A small binder on the strands of a single-stranded DNA-binding protein

The binder covered a surface made mostly of beta strands, with a few loops at its edges, where aromatic and aliphatic side chains lay among glutamines, asparagines, threonines and arginines. The target was the single-stranded DNA-binding protein of a Saprospiraceae bacterium, and the binder was a 92-residue miniprotein that faced it with four strands and nearby loops.

Target sequence: MVSFKNKVQLIGYIGQEVQLRKLNNGTSVATISLATNNSYKKANGEVVKTTDWHTLIAWGRTAELFHELTGKGKQVAICGQLRYNTYNDKNGKPQRTTQIFVQEFLVLSPADKHSSK

Starting binder sequence: DDYFELSKEDKREVKDAIRDILENHIDEIDFDPENGYAQFLFDFKGRTYNASLERDRKADSGGRMSVLVALLNKKGRIVFARAFEVDIDDDD

Predicted complex (target, then binder):
């Protein structure tokens, strides 16, 4: 278990096909795009809906399971660590990348069944 | 748009550059003590990539450290991935 200093939990939907790569030593790495949906109501009763997109990275067996058990549109719960990189681009403008290193996940969507096809 | 695959030649150059960084600067990489995760920025031919790393402590042997590296472009897609073994305490 990670410390309370850097722990993130998200529940959301996978937005793109999981990208899986196998390394020369046989281990795997995956990137996952995860959408979290939010809504709130304004004082006038209007409902506002927003979506946040998160880049997840997983290694080893976790990466393989993500690719095998999930796909676009599946709902998952994840636990991991939040990491940032900051750099200046060629024009001197500051840029920031954010990633979540996945430690655990749980599939919340039902499994697809073959009988309907 | 920064997405594109690396050529075979570029992958070879990237591999050599990353190996050099690992062999000469491994002590400067801030691996998470619990999970073995790390990252750094990697510039190559005018583009900046996120190098996401995992140290595979179970694959360590004989004074060599095993480090897994994936380079991600700005869209979060992997354009290069490779395992490296790096000498840490011994002459070859």
């Amino acid at each position: 278990m990670v410390s309370f200093k850097n722990k993130v939990q998200l529940i959301g939907y996978i937005g793109q096909e999981v990208q899986l790569r196998k390394l020369n030593n046989g281990t795997s790495v995956a990137t996952i795009s995860l959408a979290t949906n939010n809504s709130y109501k304004k004082a006038n009763g209007e409902v506002v809906k927003t979506t946040d997109w998160h880049t997840l990275i997983a290694w080893g067996r976790t990466a393989e399971l993500f690719h095998e058990l999930t796909g676009k549109g599946k709902q998952v719960a994840i636990c991991g660590q939040l990491r940032y990189n900051t750099y200046n681009d060629k024009n001197g403008k500051p840029q920031r990348t954010t990633q979540i290193f996945v430690q655990e996940f749980l599939v919340l969507s039902p499994a697809d069944k073959h009988s309907s096809k | 748009d920064d997405y594109f695959e690396l050529s075979k030649e570029d992958k070879r150059e990237v591999k050599d550059a990353i190996r050099d960084i690992l062999e000469n600067h491994i002590d400067e990489i801030d691996f998470d003590p619990e999970n073995g995760y790390a990252q750094f920025l990697f510039d190559f031919k005018g583009r900046t990539y996120n190098a996401s790393l995992e140290r595979d402590r179970k694959a360590d042997s004989g004074g060599r450290m095993s480090v897994l590296v994936a380079l991600l472009n700005k869209k979060g897609r992997i354009v290069f991935a490779r395992a490296f073994e790096v000498d840490i305490d011994d002459d070859d």

All structures and outcomes here were computed, not measured, with each effect coming from a comparison of scores for predicted interfaces. Every edit was to the binder, and each candidate was built from the running best and judged against it.

The first candidate had lysine in place of Gln39 and aspartate in place of Glu54. Gln39, on strand 1, had touched the target's Arg83 and hydrogen-bonded to Asn85, while Glu54, on strand 2, had rested on the target's Trp59. The pair was far inferior by the score, and the model could not place the binder with confidence. A positive charge near Arg83 or a shorter acid beside Trp59 may have been responsible.

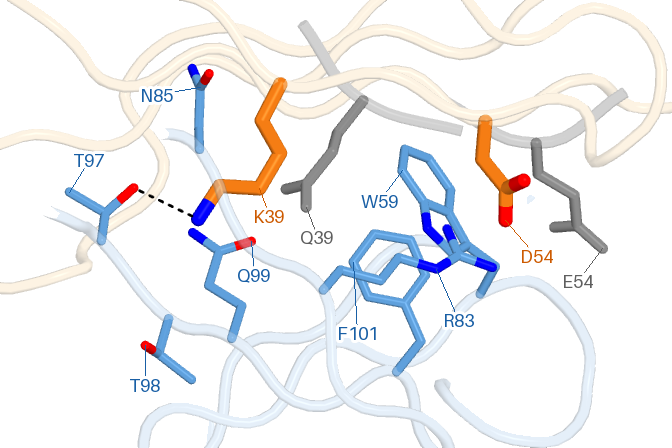
Lysine in place of Gln39 and aspartate in place of Glu54, near the target's Trp59, Arg83 and Asn85, with old side chains gray, new ones orange and target residues blue. Dashes in these pictures mark polar contacts in a single prediction; only those that persist from model to model count as bonds in the text.

Next came valine in place of Asn35, a loop residue hydrogen-bonded to the target's Gln103, and leucine in place of Thr48, which lay against the target's Tyr87. The model rated this candidate much less likely to bind and gave no reliable arrangement. Valine cannot make asparagine's side-chain hydrogen bonds, but the leucine could equally have been at fault.

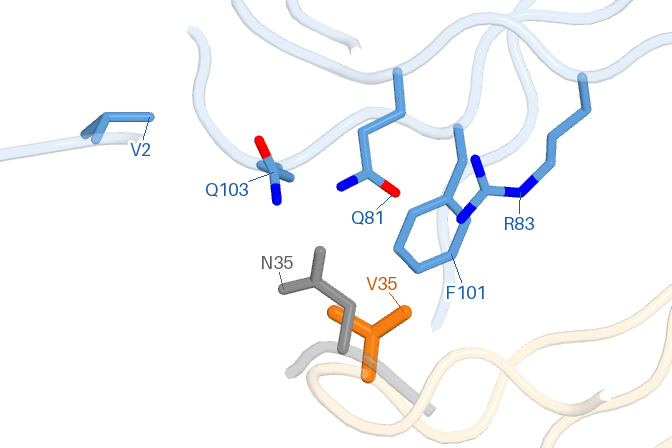
Valine in place of Asn35, near the target's Val2 and Gln103.

Glutamine in place of Glu54, the residue on the target's Trp59, was then tried alone. It was superior by the score and became the running best. Gln54 kept that contact, and the binder's Asn50 gained a hydrogen bond to the target's Asn85. Glutamine has glutamate's reach without its charge, so it was probably easier to shield from water beside an aromatic ring.

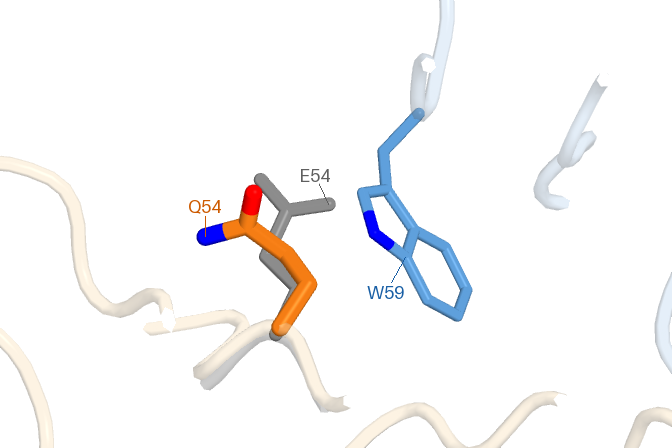
Glutamine in place of Glu54, beside the target's Trp59.

Another candidate put histidine in place of Tyr37 and leucine in place of Phe80. In the running best, Tyr37 on strand 1 touched the target's Gln81, Phe101 and Gln103 and made hydrogen bonds with Arg83 and Val102; Phe80 only grazed the target's Arg21. By the model, binding became less likely. His37 retained just Phe101 and the backbone bond to Arg83, and Leu80 made no lasting contact. The smaller ring probably covered too little surface, though the second edit may have contributed.

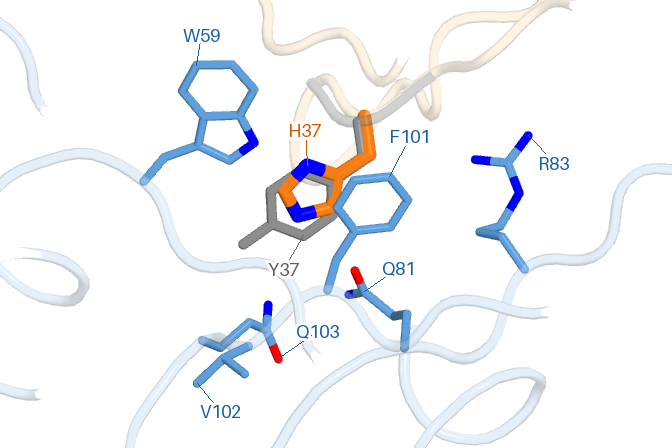
Histidine in place of Tyr37, near the target's Gln81, Phe101 and Gln103.

Isoleucine in place of Leu68 altered a strand 3 residue that sat against the target's Leu23, Thr27 and Trp59. This candidate was far inferior by the score. Ile68 touched the same residues, and although some contacts formed elsewhere, the binder's Asp30, Asp32 and Tyr37 lost contacts with the target's Gln81 or Arg83. Branching close to the backbone may have shifted the binder, but the local contacts did not explain so large a drop.

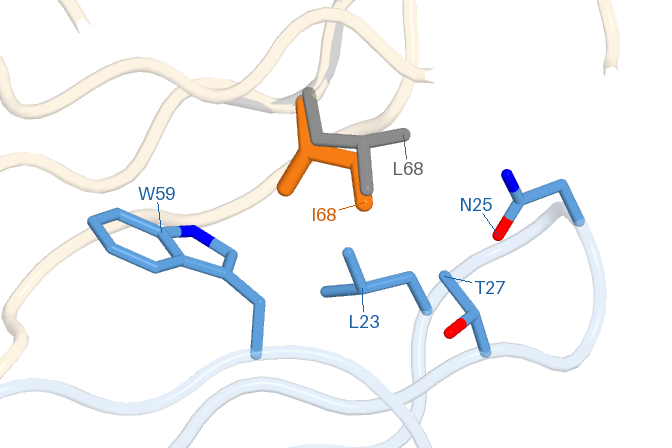
Isoleucine in place of Leu68, among the target's Leu23, Thr27 and Trp59.

On strand 4, aspartate in place of Ala83 changed a binder residue that touched the target's Asn25 and bonded through its backbone to Asn24. The score was essentially level, and the edit was not kept. Asp83 bonded to the backbone of Asn25 instead, while the binder's Arg82 lost touch with Asn24, which looked like an even trade.

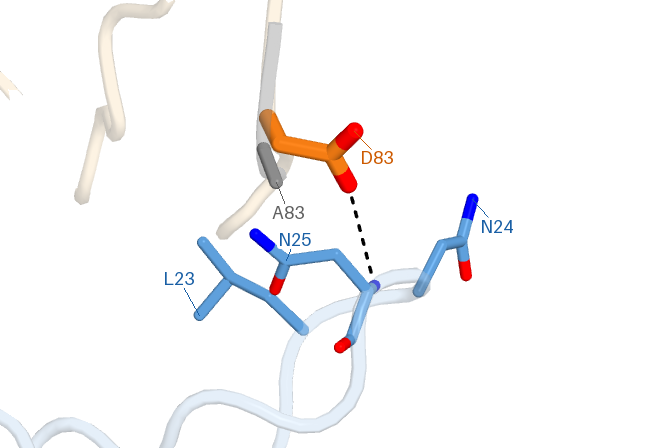
Aspartate in place of Ala83, beside the target's Asn24 and Asn25.

Phenylalanine in place of Ser52 came next, on strand 2, where the serine had hydrogen-bonded to the target's Gln99 and touched Phe101. The model judged it less likely to bind. The ring reached the target's Ile57, Gln99 and Phe101, but the hydrogen bond was gone, as were contacts with Gln81 and Arg83 further along. A bulky group here may have pushed the two surfaces out of alignment.

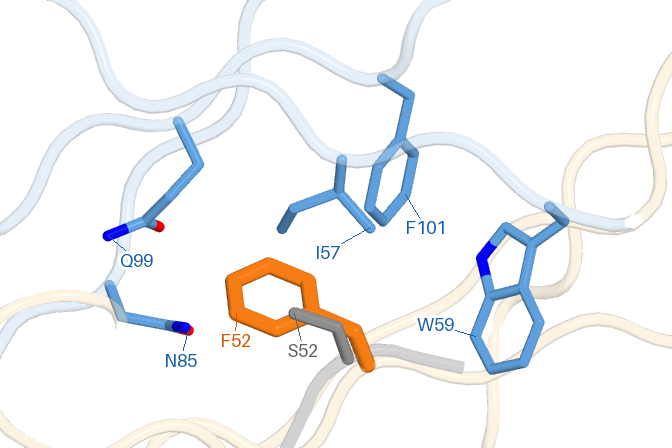
Phenylalanine in place of Ser52, near the target's Ile57, Gln99 and Phe101.

The following candidate combined alanine in place of Ser52 with asparagine in place of Leu68. The serine had met the target's Gln99 and Phe101, and the leucine its Leu23, Thr27 and Trp59. Superior by the score, this became the running best. Ala52 fitted against the target's Ile57 and Phe101, while Asn68 kept Leu23 and Trp59 and added a hydrogen bond to Asn25. A small nonpolar group plausibly suited the first spot and an amide the border with the polar loop, but neither edit could be credited alone.

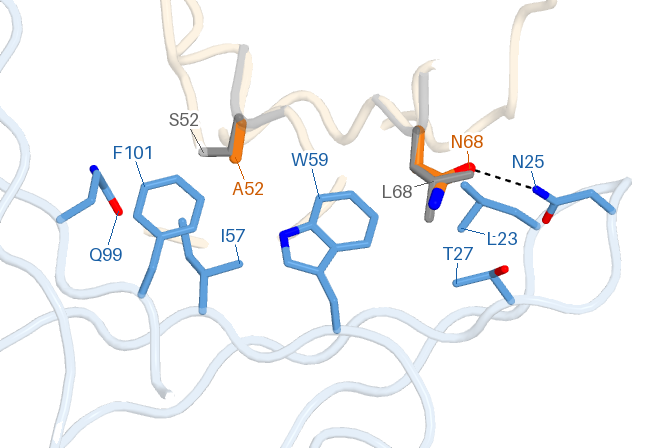
Alanine in place of Ser52 and asparagine in place of Leu68, near the target's Asn25, Ile57, Trp59 and Phe101.

Glycine in place of Leu72 was paired with valine in place of Ile78. Leu72 had touched the target's Thr31 and Ile57, and Ile78, in a loop, had spread across its Gln19, Arg21, Val29, Ala30 and Thr31. The result was inferior by the score. Gly72 had no stable contact, and Val78 made backbone bonds to Gln19 and Arg21 but nestled only against Arg21. Trimming both side chains probably left this patch underfilled.

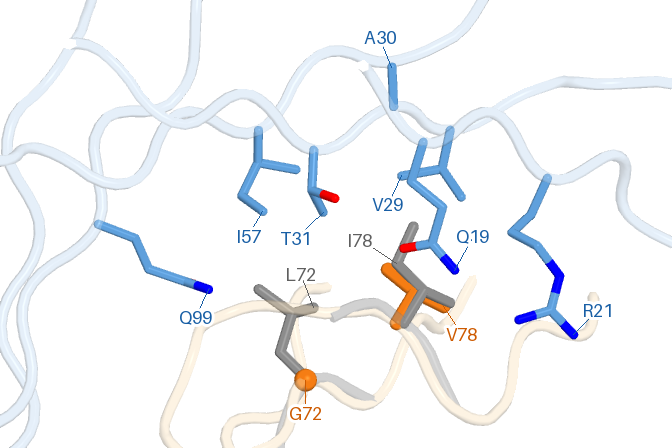
Glycine in place of Leu72 and valine in place of Ile78, near the target's Arg21, Val29, Thr31 and Ile57.

Then came methionine in place of Ala52, which faced the target's Ile57 and Phe101, and arginine in place of Ala81, which touched its Leu23. Binding was much less likely, by the model, and no trustworthy complex emerged. Crowding at position 52 would agree with the phenylalanine result, although a long charged side chain against Leu23 was also a plausible cause.

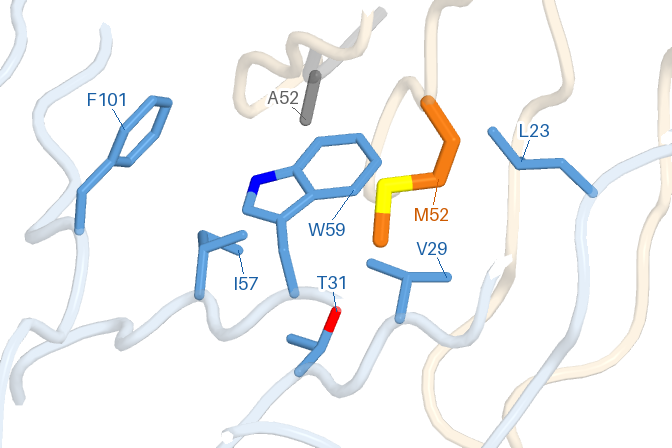
Methionine in place of Ala52, near the target's Ile57, Trp59 and Phe101.

Glutamate in place of Ser66 lengthened a strand 3 residue that had just brushed the target's Asn25. The score hardly moved, and the running best stood. Glu66 touched Asn25 and hydrogen-bonded to it, but a bond at the edge of an interface may merely replace one to water.

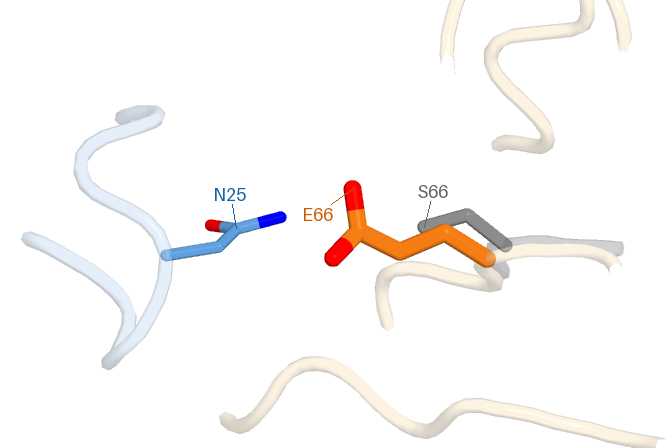
Glutamate in place of Ser66, beside the target's Asn25.

On strand 1, tryptophan in place of Tyr37 was tried with serine in place of Gln39. At this stage Tyr37 touched the target's Trp59 and Phe101 and bonded to the Val102 backbone, while Gln39 touched its Arg83 and Asn85 and bonded to the Tyr84 backbone. The model found the candidate more likely to bind, and it became the running best. Trp37 covered the target's Gln81, Phe101, Val102 and Gln103, with a backbone bond to Arg83; Ser39 bonded to Asn85 and touched Phe101. The broader ring may have filled this surface better, as the histidine result also suggested, though the serine's share was unknown.

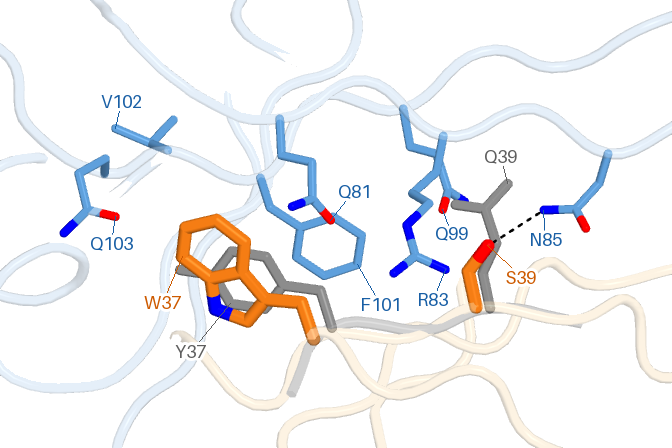
Tryptophan in place of Tyr37 and serine in place of Gln39, near the target's Gln81, Arg83, Asn85 and Phe101.

Methionine in place of Phe40, which scarcely reached the target's Asn85, came with lysine in place of Gln54, on the target's Trp59. The candidate was about as likely to bind as before, by the model, and was set aside. Both positions kept their contacts. Lysine's long carbon chain can lie along a ring, so position 54 may have needed reach and no negative charge more than an amide.

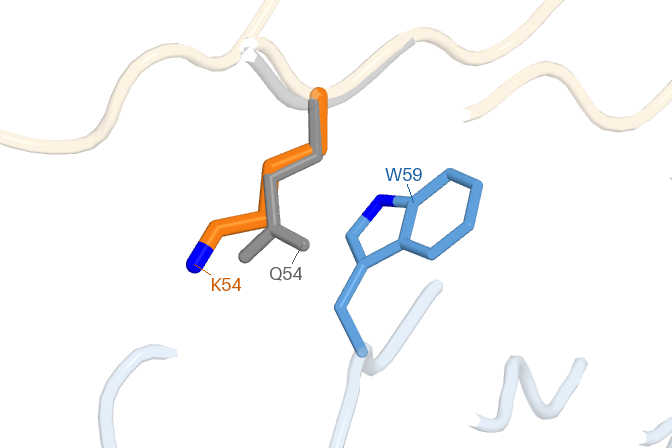
Lysine in place of Gln54, beside the target's Trp59.

The next edits were tyrosine in place of Arg77, which had touched the target's Gln19, and histidine in place of Arg82, which had touched its Asn24. They left the score much the same and were not carried forward. Tyr77 hydrogen-bonded to the target's Gln16 and His82 to Asn24, again suggesting that extra polar bonds at the rim added little.

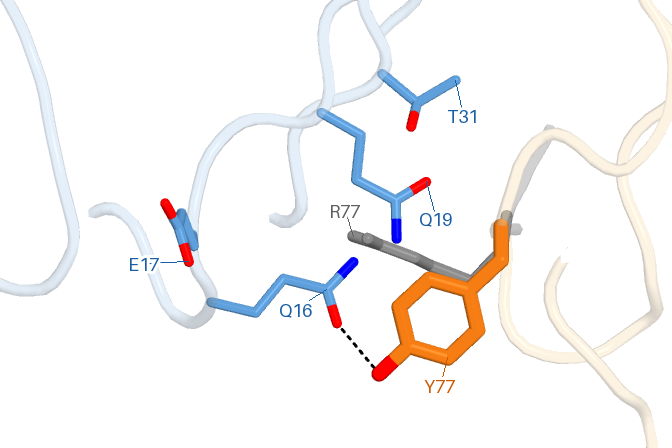
Tyrosine in place of Arg77, near the target's Gln16 and Gln19.

Glycine in place of Ala38 accompanied leucine in place of Phe40. The alanine had been in faint contact with the target's Arg83 and Phe101, and the phenylalanine with its Asn85. By the score this was a tie, so the running best stayed. Both new residues remained marginal to the interface, which probably explained the tolerance, even though the binder's Ser39 and Ile78 each lost a contact.

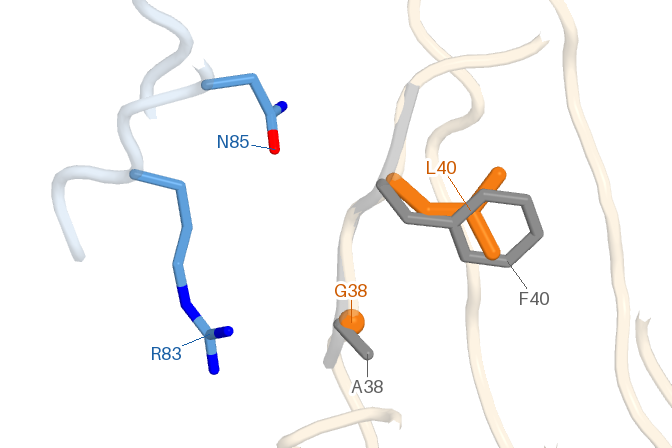
Glycine in place of Ala38 and leucine in place of Phe40, near the target's Arg83 and Asn85.

Proline in place of Ala38 changed that same light contact with the target's Arg83 and Phe101. It proved inferior by the score. Pro38 skimmed only Phe101, and the preceding loop switched contacts: the binder's Asp30 and Asp32 let go of the target's Arg83 and Gln81, and binder residues 34 to 36 made backbone bonds to them instead. Since glycine had been tolerated, proline's rigid ring and missing backbone hydrogen probably distorted the strand.

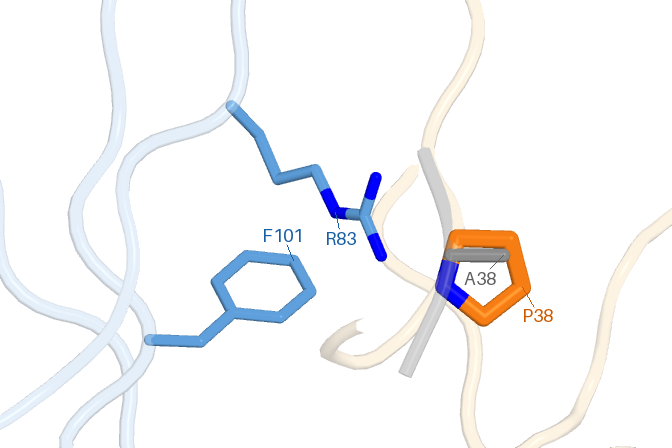
Proline in place of Ala38, near the target's Arg83 and Phe101.

Tyrosine in place of Asp32 was combined with asparagine in place of Ile78. Asp32 had hydrogen-bonded to the target's Gln81, and Ile78 had covered its Gln19, Arg21 and Val29 through Thr31. The model ranked this candidate as less likely to bind. Tyr32 touched Gln81 without the bond. Asn78 kept the backbone bonds to Gln19 and Arg21 and added a side-chain bond to Arg21 but, like valine, lost the wider coverage. Either loss could have mattered.

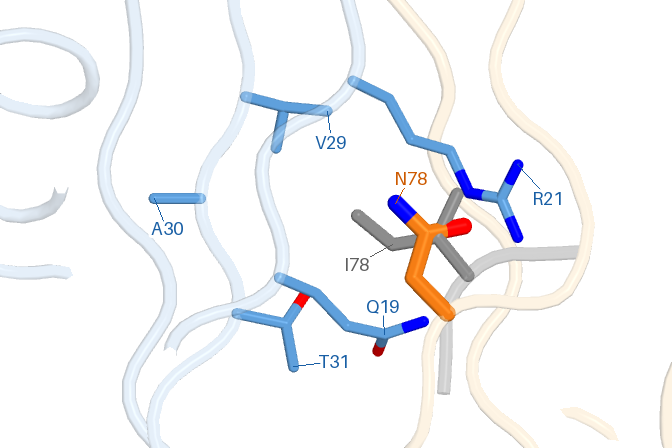
Asparagine in place of Ile78, near the target's Gln19, Arg21, Val29 and Thr31.

The best design overall was the candidate that introduced Trp37 and Ser39, which also carried Ala52, Gln54 and Asn68. It was far superior to the start by the score, and its interface was predicted with confidence.

Final binder sequence: DDYFELSKEDKREVKDAIRDILENHIDEIDFDPENGWASFLFDFKGRTYNAALQRDRKADSGGRMSVNVALLNKKGRIVFARAFEVDIDDDD

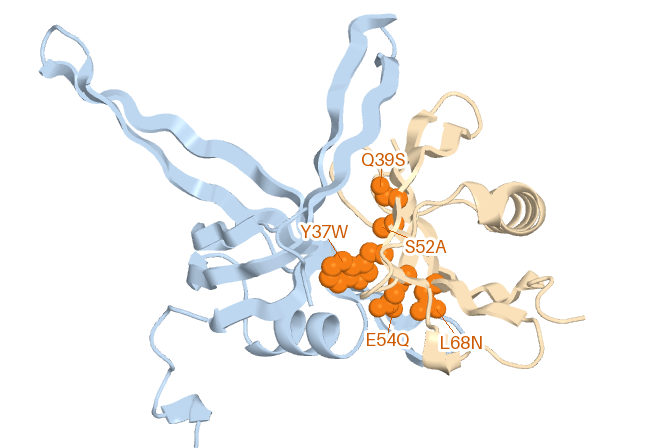
The whole final complex, with the target pale blue, the binder pale orange and side chains that differ from the start as orange spheres.

Taken together, the predictions favored a large aromatic at binder position 37 over the target's Gln81, Phe101 and Gln103, with a small polar residue at 39 bonding to Asn85. They favored a small side chain at 52 against the target's Ile57 and Phe101, glutamine or lysine at 54 on Trp59, and asparagine at 68 between Trp59 and the Asn25 loop. Full-sized aliphatic residues at 72 and 78 appeared to suit the target's Val29 and Thr31 patch, and several losing designs had weakened the binder loop's hold on Gln81 and Arg83. Apart from position 54, these preferences rested partly on paired edits. The model disfavored bulk at 52, isoleucine at 68 and proline at 38, and gave little reward for extra hydrogen bonds around the rim.